# Reading the interface between a minibinder and a bacterial N-acetyltransferase

Our starting design was a 94-residue minibinder that sat against a bacterial N-acetyltransferase, holding on with its second and third helices and its C-terminal loop.

Target sequence: MTTTALCLTSRLRLRAFQPADAAAFAAYRAHPEVARFQSWEPYSAEQSAAFVAAQTGASIPAAPGSWVQIAIARPDTDELLGDCALCLNADEPRQAEIGITLAPGQQGQGYATEALRALLSYCFGELGLHRVVAVTDCLNEGSVRLLGRVGMRREAHFRQNIWFKGSWGDEYVFALLREEWPGIAG

Starting binder sequence: MSGKMSRMARLLQEGAEAFAILYDPDSTFLEVFRASNRLARINRALLLIQDRRRRFGSGGVSPEQVEEEERDFRLFQRAWREANDEGLLFIILV

Here is the predicted structure of the unmutated complex.
């Protein structure tokens, strides 16, 4: 049984995780280049399997305050290319935070931009959200450029706010309002 | 002790609860993951409250309560560093 698609683009299918995703998820989440700007050390196979099992059958969006991961797959082969993530704000669920991770071999082809535009369209269209935010390490130039490309504005620079892999780091907060999203009739 | 906790006190209490999940040997990886991301959001909210208090005053919170909350925030920040150094934090960033 195929998993119902959340969104389709010309090259991507955003969908719920399924058990068959576990090996690919483990592989790319363990990759040092993927983990460089993330809080985790490389995931163990056991951690990856538990994570995928917990996501299988999860509602999208999850209850406010809870993250859910969304698989990014090829529409024709269902090959897992990465994941994005969505968390409705617990205190004001018309706001959300998002994230994205691509497998190393899938970077540099515009997939992250395409996936985030699809996710933002879902957030502002189907979910009717007011505001979406994303948080990134200020040194992650790729993420900074990506967030700018999808139209998000940098709203905050937290200086030395996060102790991360043995040193103090800075975070940027990017945001986008529904009224700023192209293609939403006002 | 009057009826309603300040927002900072509530966030600090939620933070303590989230740290307890990180260190509970019975917590699942998903519970640890969710608690980690709650802590990241709490940390940013606490920083904003602290900045607003510096700029605009404490809004009816007594000086004694402010001092206690500031002490608790320093403990929160230390617990964060220790949890990170032990590999217990699993936070989503873009």
């Amino acid at each position: 049984m195929t998993t119902t698609a959340l969104c389709l683009t010309s090259r991507l299918r955003l969908r719920a995780f399924q058990p068959a995703d576990a090996a690919a998820f483990a592989a790319y989440r363990a990759h040092p280049e993927v983990a460089r700007f993330q809080s985790w050390e490389p995931y163990s196979a056991e951690q990856s399997a538990a994570f995928v099992a917990a996501q299988t059958g999860a509602s999208i969006p999850a209850a406010p305050g809870s993250w859910v991961q969304i698989a990014i797959a090829r529409p024709d082969t269902d090959e897992l290319l990465g994941d994005c993530a969505l968390c409705l704000n617990a205190d004001e669920p018309r706001q959300a935070e998002i994230g994205i991770t691509l497998a190393p071999g899938q970077q540099g082809q515009g997939y992250a931009t395409e996936a985030l535009r699809a996710l933002l369209s879902y957030c502002f269209g189907e979910l009717g959200l007011h505001r979406v935010v994303a948080v990134t390490d200020c040194l992650n130039e790729g993420s900074v450029r990506l967030l700018g490309r999808v139209g998000m504005r940098r709203e905050a620079h937290f200086r030395q706010n996060i102790w991360f892999k043995g040193s103090w780091g800075d975070e940027y907060v990017f945001a986008l309002l529904r009224e700023e999203w192209p293609g939403i009739a006002g | 002790m009057s009826g309603k906790m300040s927002r900072m006190a509530r966030l600090l209490q939620e933070g303590a609860e989230a740290f307890a999940i990180l260190y509970d040997p019975d917590s699942t990886f998903l519970e640890v993951f969710r608690a980690s991301n709650r802590l990241a959001r709490i940390n940013r909210a606490l920083l904003l409250i602290q900045d607003r208090r510096r700029r605009f005053g404490s809004g009816g919170v007594s000086p004694e309560q402010v001092e206690e909350e500031e002490r608790d925030f320093r403990l929160f920040q230390r617990a964060w560093r220790e949890a990170n150094d032990e590999g217990l934090l699993f936070i989503i960033l873009v």

Every gain, loss and tie that follows was a computational estimate, as was every structure.

On binder helix 2, Phe29 and Phe33 leaned against target Phe51, while Arg44 paired with target Glu97 and Glu171. Helix 3 gathered around target Trp163. The binder's terminal loop ran past target Ser39 and ended at Val94, whose backbone was hydrogen-bonded to target Val135, Thr136 and Ser143.

## Trial 1: D85I

We began on helix 3 with D85I, which scored far below the starting design. Binder Asp85 had rested against target Trp163 and hydrogen-bonded to it. An isoleucine side chain cannot make that bond, which may explain the drop, but the variant could not be placed reliably, so its contacts remained unknown. We kept the aspartate.

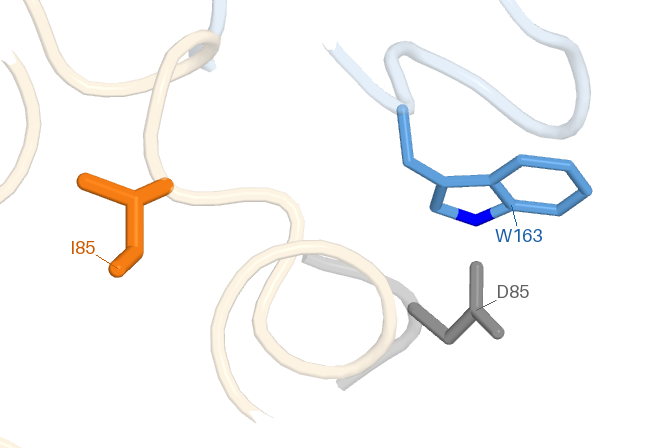
D85I laid onto the earlier pose beside target Trp163, with the old side chain gray, the new one orange and the target blue. Only one of the repeated predictions is pictured each time, with dashes for its possible hydrogen bonds; only those that persist from model to model count as bonds in the text.

## Trial 2: R44K

R44K, on helix 2, was computed to be unfavorable. Binder Arg44 had formed salt bridges with target Glu97 and Glu171 while lying against Val135 and Phe158. Lysine preserved the positive charge, so the reach and forked shape of arginine probably mattered too. With no dependable pose for the variant, that remained an inference. Arginine stayed.

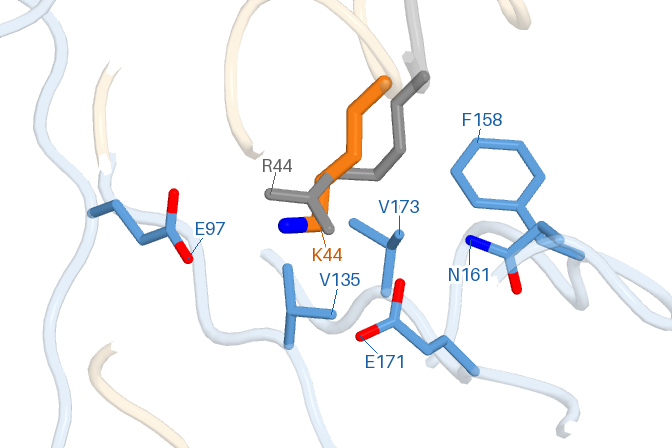
R44K among target Glu97, Val135, Phe158 and Glu171.

## Trial 3: I92Q

In the terminal loop, I92Q scored far above the starting design. Binder Ile92 had touched only target Trp67. Glutamine kept that contact, reached target Ala85 and Gly99, and hydrogen-bonded to Gln69. Its flexible stem and amide tip apparently suited a site with a polar partner beside an aromatic ring. Binder Arg34, Leu47 and Phe90 also gained contacts, and this became the best design so far.

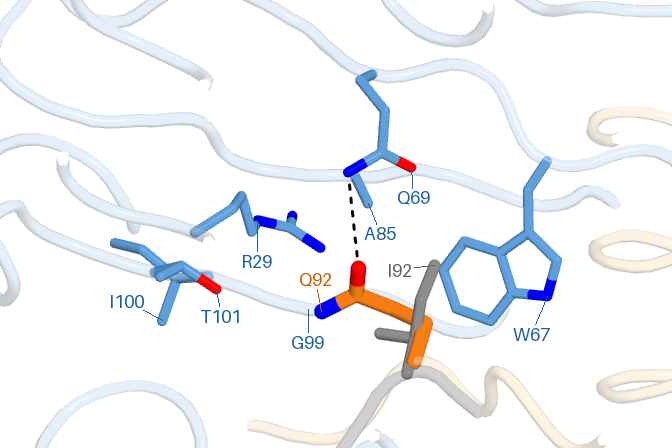
I92Q with target Trp67, Gln69, Ala85 and Gly99.

## Trial 4: N84I

Next came N84I on helix 3, which scored below the best design so far and was dropped. Isoleucine still lay against target Trp163 and Phe164, but gave up asparagine's hydrogen bonds to the backbone of target Ser39 and Lys165. The binder's loop also lost touch with target Gly99. The cost may have come from the branched bulk, the missing bonds or both.

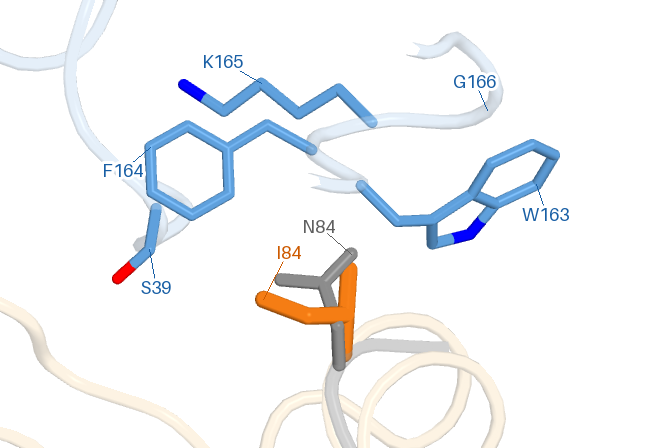
N84I near target Ser39, Trp163, Phe164 and Lys165.

## Trial 5: L93W

The loop mutation L93W was computed to be neutral. Binder Leu93 had touched target Val135 and bonded through its backbone to Gln38. Tryptophan lost that bond but spread across a much wider patch, including target Ile162 and Phe164, and hydrogen-bonded to Glu171. So a more extensive set of contacts did not amount to a better design, and leucine stayed.

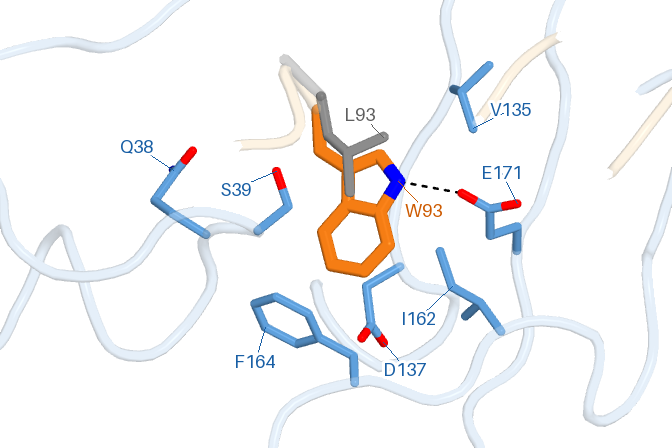
L93W amid target Gln38, Val135, Ile162, Phe164 and Glu171.

## Trial 6: L89M

L89M, earlier in the loop, scored level with the best design so far and was not kept. Binder Leu89 had contributed a backbone hydrogen bond to target Ser39, whereas methionine only grazed Ser39 and Trp40. Neither that bond nor the choice between these hydrophobic side chains seemed to matter much.

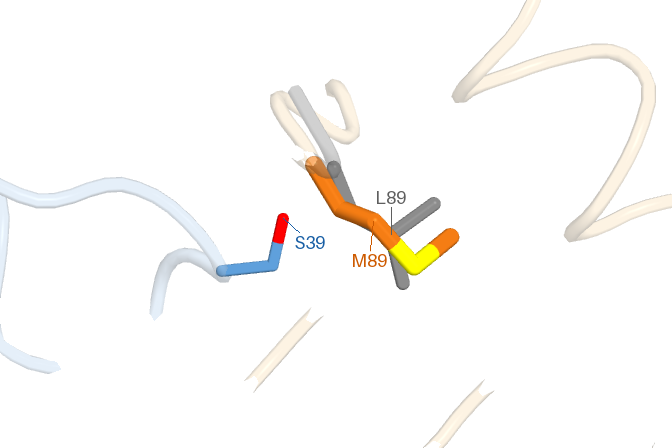
L89M beside target Ser39.

## Trial 7: W80S

What about W80S on helix 3? It was computed to make little difference. Binder Trp80 had covered target Ile162 and hydrogen-bonded to the backbone of Trp163, while serine made no lasting contact with the target. We retained tryptophan, though this large ring appeared dispensable.

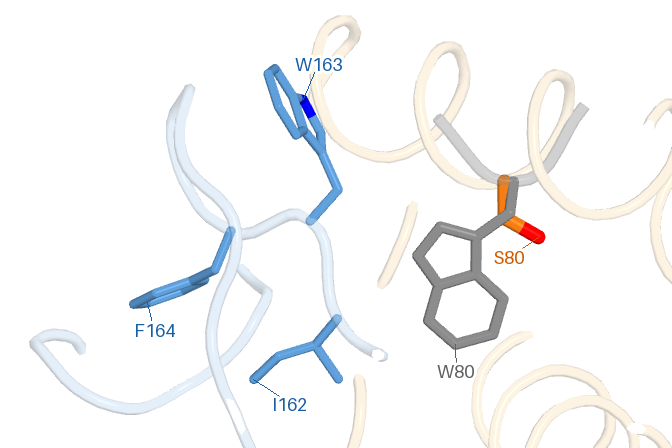
W80S near target Ile162, Trp163 and Phe164.

## Trial 8: F29R/L89F

F29R/L89F changed helix 2 and the loop together, and scored far below the best design so far. Binder Phe29 had nestled among target Tyr43, Gln47 and Phe51, and arginine lost the Tyr43 contact. Binder Phe89 merely brushed target Ser39 and Trp40, without leucine's backbone bond. Putting a charge into an aromatic patch was a plausible cause, but neither mutation was tried alone. Both were discarded.

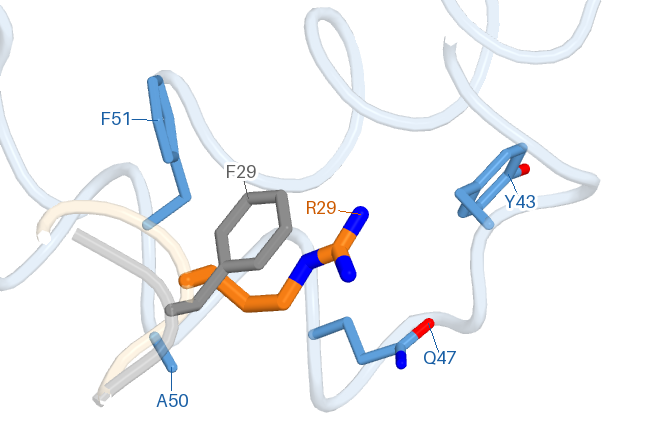
F29R against target Tyr43, Gln47, Ala50 and Phe51.

## Trial 9: R34Q

Further along helix 2, R34Q was computed to be favorable. Binder Arg34 had touched target Ser66. Glutamine held that contact, added one with Trp67 and hydrogen-bonded to the Trp67 backbone. The shorter, neutral amide may have fitted this target loop more closely. Although binder Gln92 lost contact with target Ala85 and Gly99, R34Q joined I92Q in the best design so far.

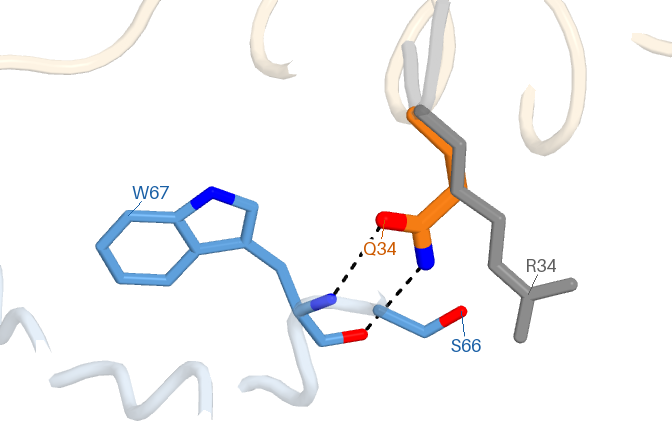
R34Q alongside target Ser66 and Trp67.

## Trial 10: L47Q

With L47Q, also on helix 2, the design scored about the same. Binder Leu47 had met target Phe158 and Asn161, and glutamine kept only Phe158. This position apparently tolerated a polar side chain of similar size, but with nothing gained we stayed with leucine.

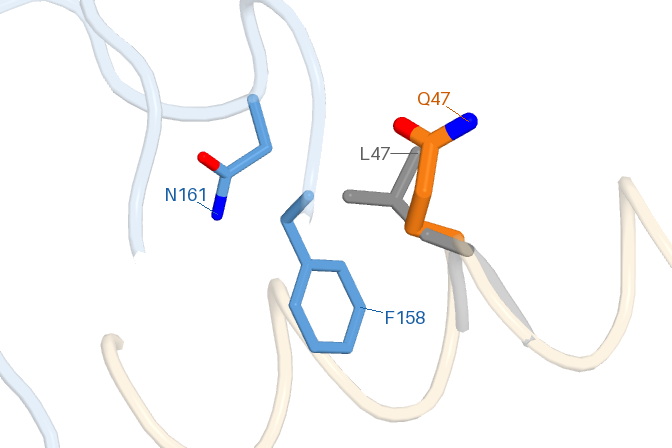
L47Q next to target Phe158 and Asn161.

## Trial 11: V94D

At the binder's C-terminus, V94D was computed to be strongly unfavorable. Val94 had tucked against target Ala134 and Leu147, with its backbone bonded to Val135, Thr136 and Ser143. Aspartate made only glancing contacts there, and helix 3 lost hydrogen bonds as well. A charged side chain is costly to bury in nonpolar surroundings, which probably unseated the terminus. Valine remained.

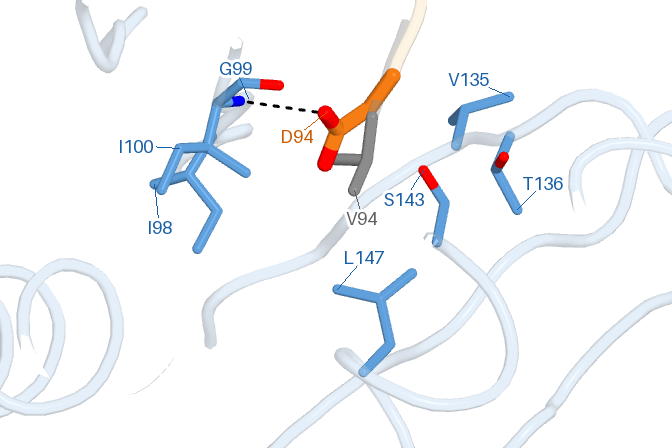
V94D with target Val135, Thr136, Ser143 and Leu147.

## Trial 12: F33Y

F33Y, on helix 2, scored on a par with the best design so far. The binder's ring stayed against target Phe51 and Trp67, and tyrosine added a hydrogen bond to Gln69. That bond may only have repaid the cost of taking a hydroxyl out of water. The mutation was not carried forward.

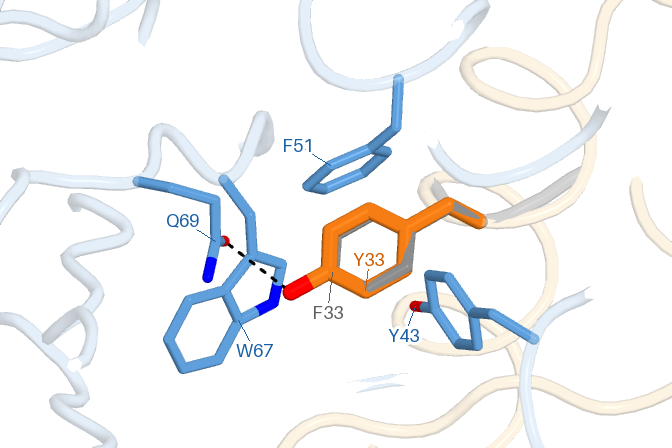
F33Y among target Tyr43, Phe51, Trp67 and Gln69.

## Trial 13: W80F/R81V

The helix 3 pair W80F/R81V was computed to be neutral and was left behind. Binder Phe80 still touched target Ile162, though it could not bond to the Trp163 backbone. Binder Val81 met target Trp163 and Trp168, just as arginine had. Simple nonpolar contact seemed sufficient along this stretch.

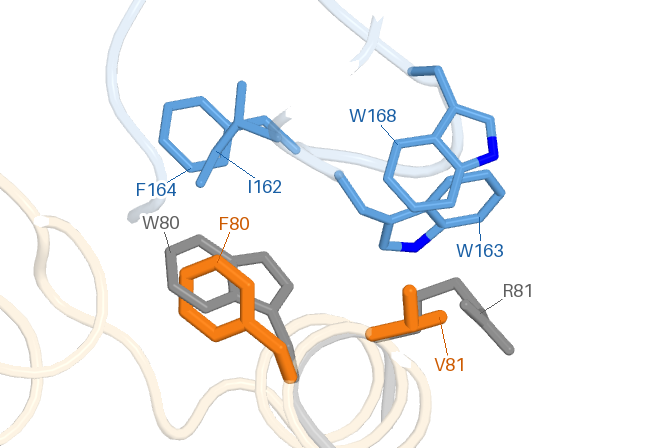
W80F/R81V facing target Ile162, Trp163 and Trp168.

## Trial 14: L47W/I91T

L47W/I91T, in helix 2 and the loop, scored neither clearly above nor below the best design so far. Binder Trp47 kept leucine's partners and added a hydrogen bond to the backbone of target Asn161. Binder Thr91 added a side-chain bond to target Ser39 and a backbone bond to Trp40. The contacts did not explain why these additions brought no gain, and neither mutation was kept.

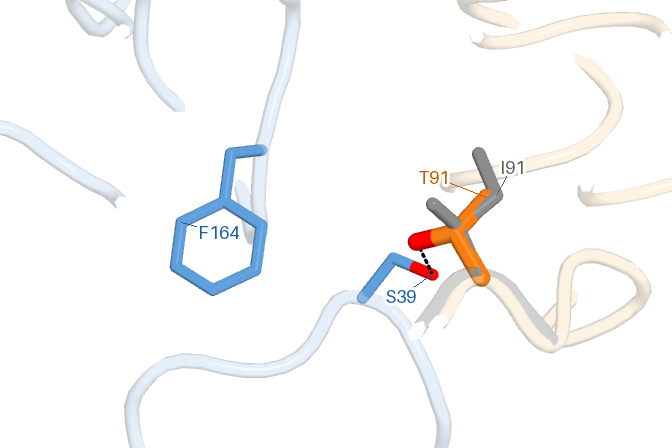
I91T near target Ser39 and Phe164.

## Trial 15: I91L

For I91L in the loop, the computed effect was negligible. Leucine bonded backbone to backbone with target Ser39 and leaned on Trp40, while binder Phe90 traded target Trp40 for Glu41. Every residue tried at position 91 made a backbone bond to Ser39, which may explain the tolerance. Isoleucine stayed.

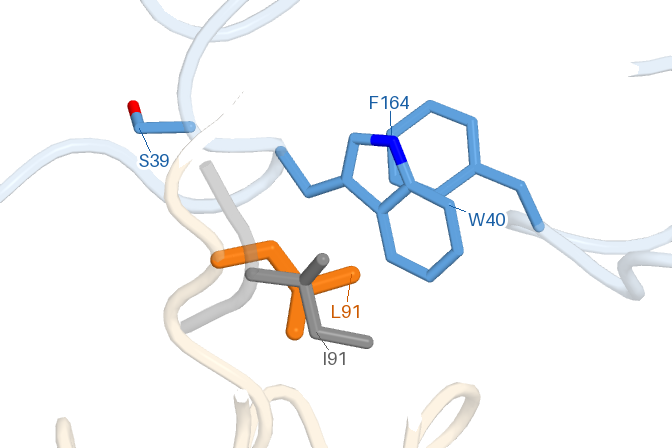
I91L beside target Ser39, Trp40 and Phe164.

## Trial 16: N84A/L93S

N84A/L93S shrank side chains in helix 3 and the loop, and scored above the best design so far. Binder Ala84 remained against target Trp163 and Phe164 without asparagine's hydrogen bonds. Binder Ser93 gave up leucine's contacts with target Val135, Thr136 and Phe164, but bonded to Gln38 and paired its backbone with that of Ile100.

Smaller residues may have let the loop settle differently. The result also hinted that bulk had been part of isoleucine's problem at position 84. We could not credit either mutation alone, and both were carried forward.

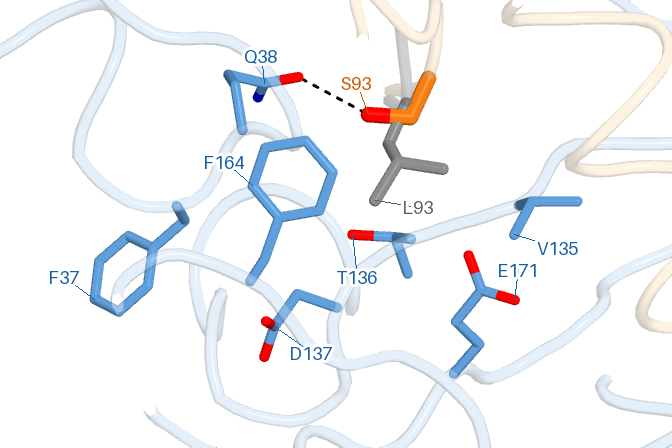
L93S with target Gln38, Val135, Thr136 and Phe164.

## Trial 17: L30V/F33Y

Back on helix 2, L30V/F33Y scored level with the best design so far. Binder Val30, though shorter than leucine, still reached target Phe51 and Ala54. Binder Tyr33 again kept its aromatic neighbors and bonded to target Gln69. These conservative changes largely preserved the patch, and neither was adopted.

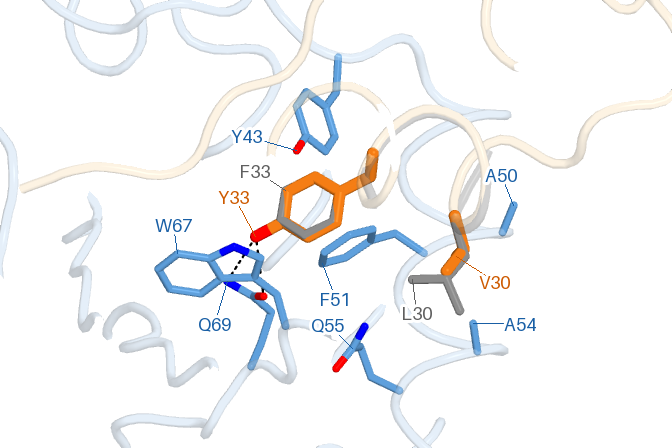
L30V/F33Y against target Phe51, Ala54, Trp67 and Gln69.

## Trial 18: V94H

V94H, at the terminus, was computed to be unfavorable and was set aside. Histidine hydrogen-bonded to the backbone of target Ile98 and Val135, but lost valine's contact with Leu147 and its backbone bonds to Val135 and Thr136. Binder Ser93 also lost its pairing with target Ile100. The larger, more polar ring probably pushed the end of the loop out of register.

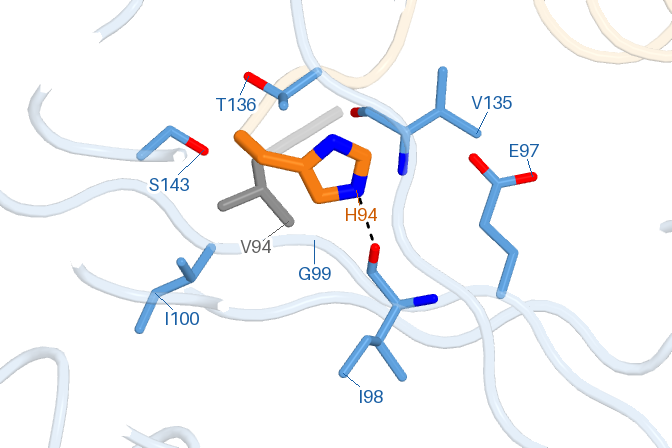
V94H among target Ile98, Gly99, Val135 and Ser143.

## What this target wants from a binder

The best design overall carried R34Q/N84A/I92Q/L93S and scored far above the start, with a confidently predicted interface.

Final binder sequence: MSGKMSRMARLLQEGAEAFAILYDPDSTFLEVFQASNRLARINRALLLIQDRRRRFGSGGVSPEQVEEEERDFRLFQRAWREAADEGLLFIQSV

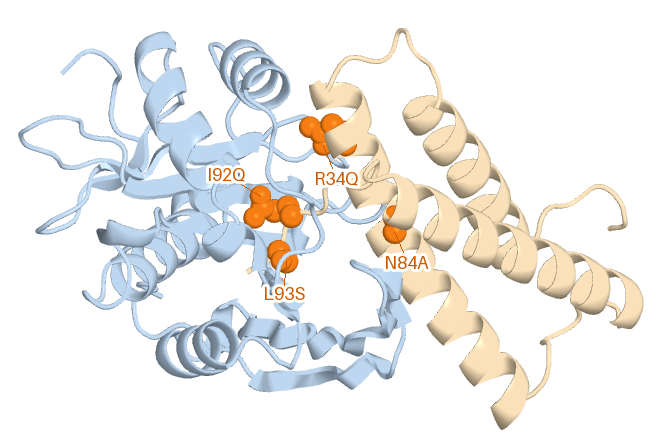
The final complex, with the target pale blue, the binder pale orange and the side chains that differ from the start as orange spheres.

In the binder's loop, the predictions most clearly favored glutamine at 92, reaching target Trp67 and Gln69, and a small hydrophobic valine at 94, with its backbone bonded to the target. On helix 2 they favored Gln34 beside target Trp67, Arg44 between the target's glutamates and, less certainly, an aromatic ring at 29. Around target Trp163 they favored binder Asp85, along with a small Ala84 when it came paired with Ser93 in the loop.

Binder positions 30, 47, 80, 81 and 91 tolerated the mutations tried, and position 33 accepted either phenylalanine or tyrosine. The predictions argued against lysine at 44, isoleucine at 84 or 85, aspartate or histidine at 94, and the F29R/L89F pair. Overall, they favored modestly sized polar side chains placed beside specific partners, while extra bulk or an extra hydrogen bond was often not enough.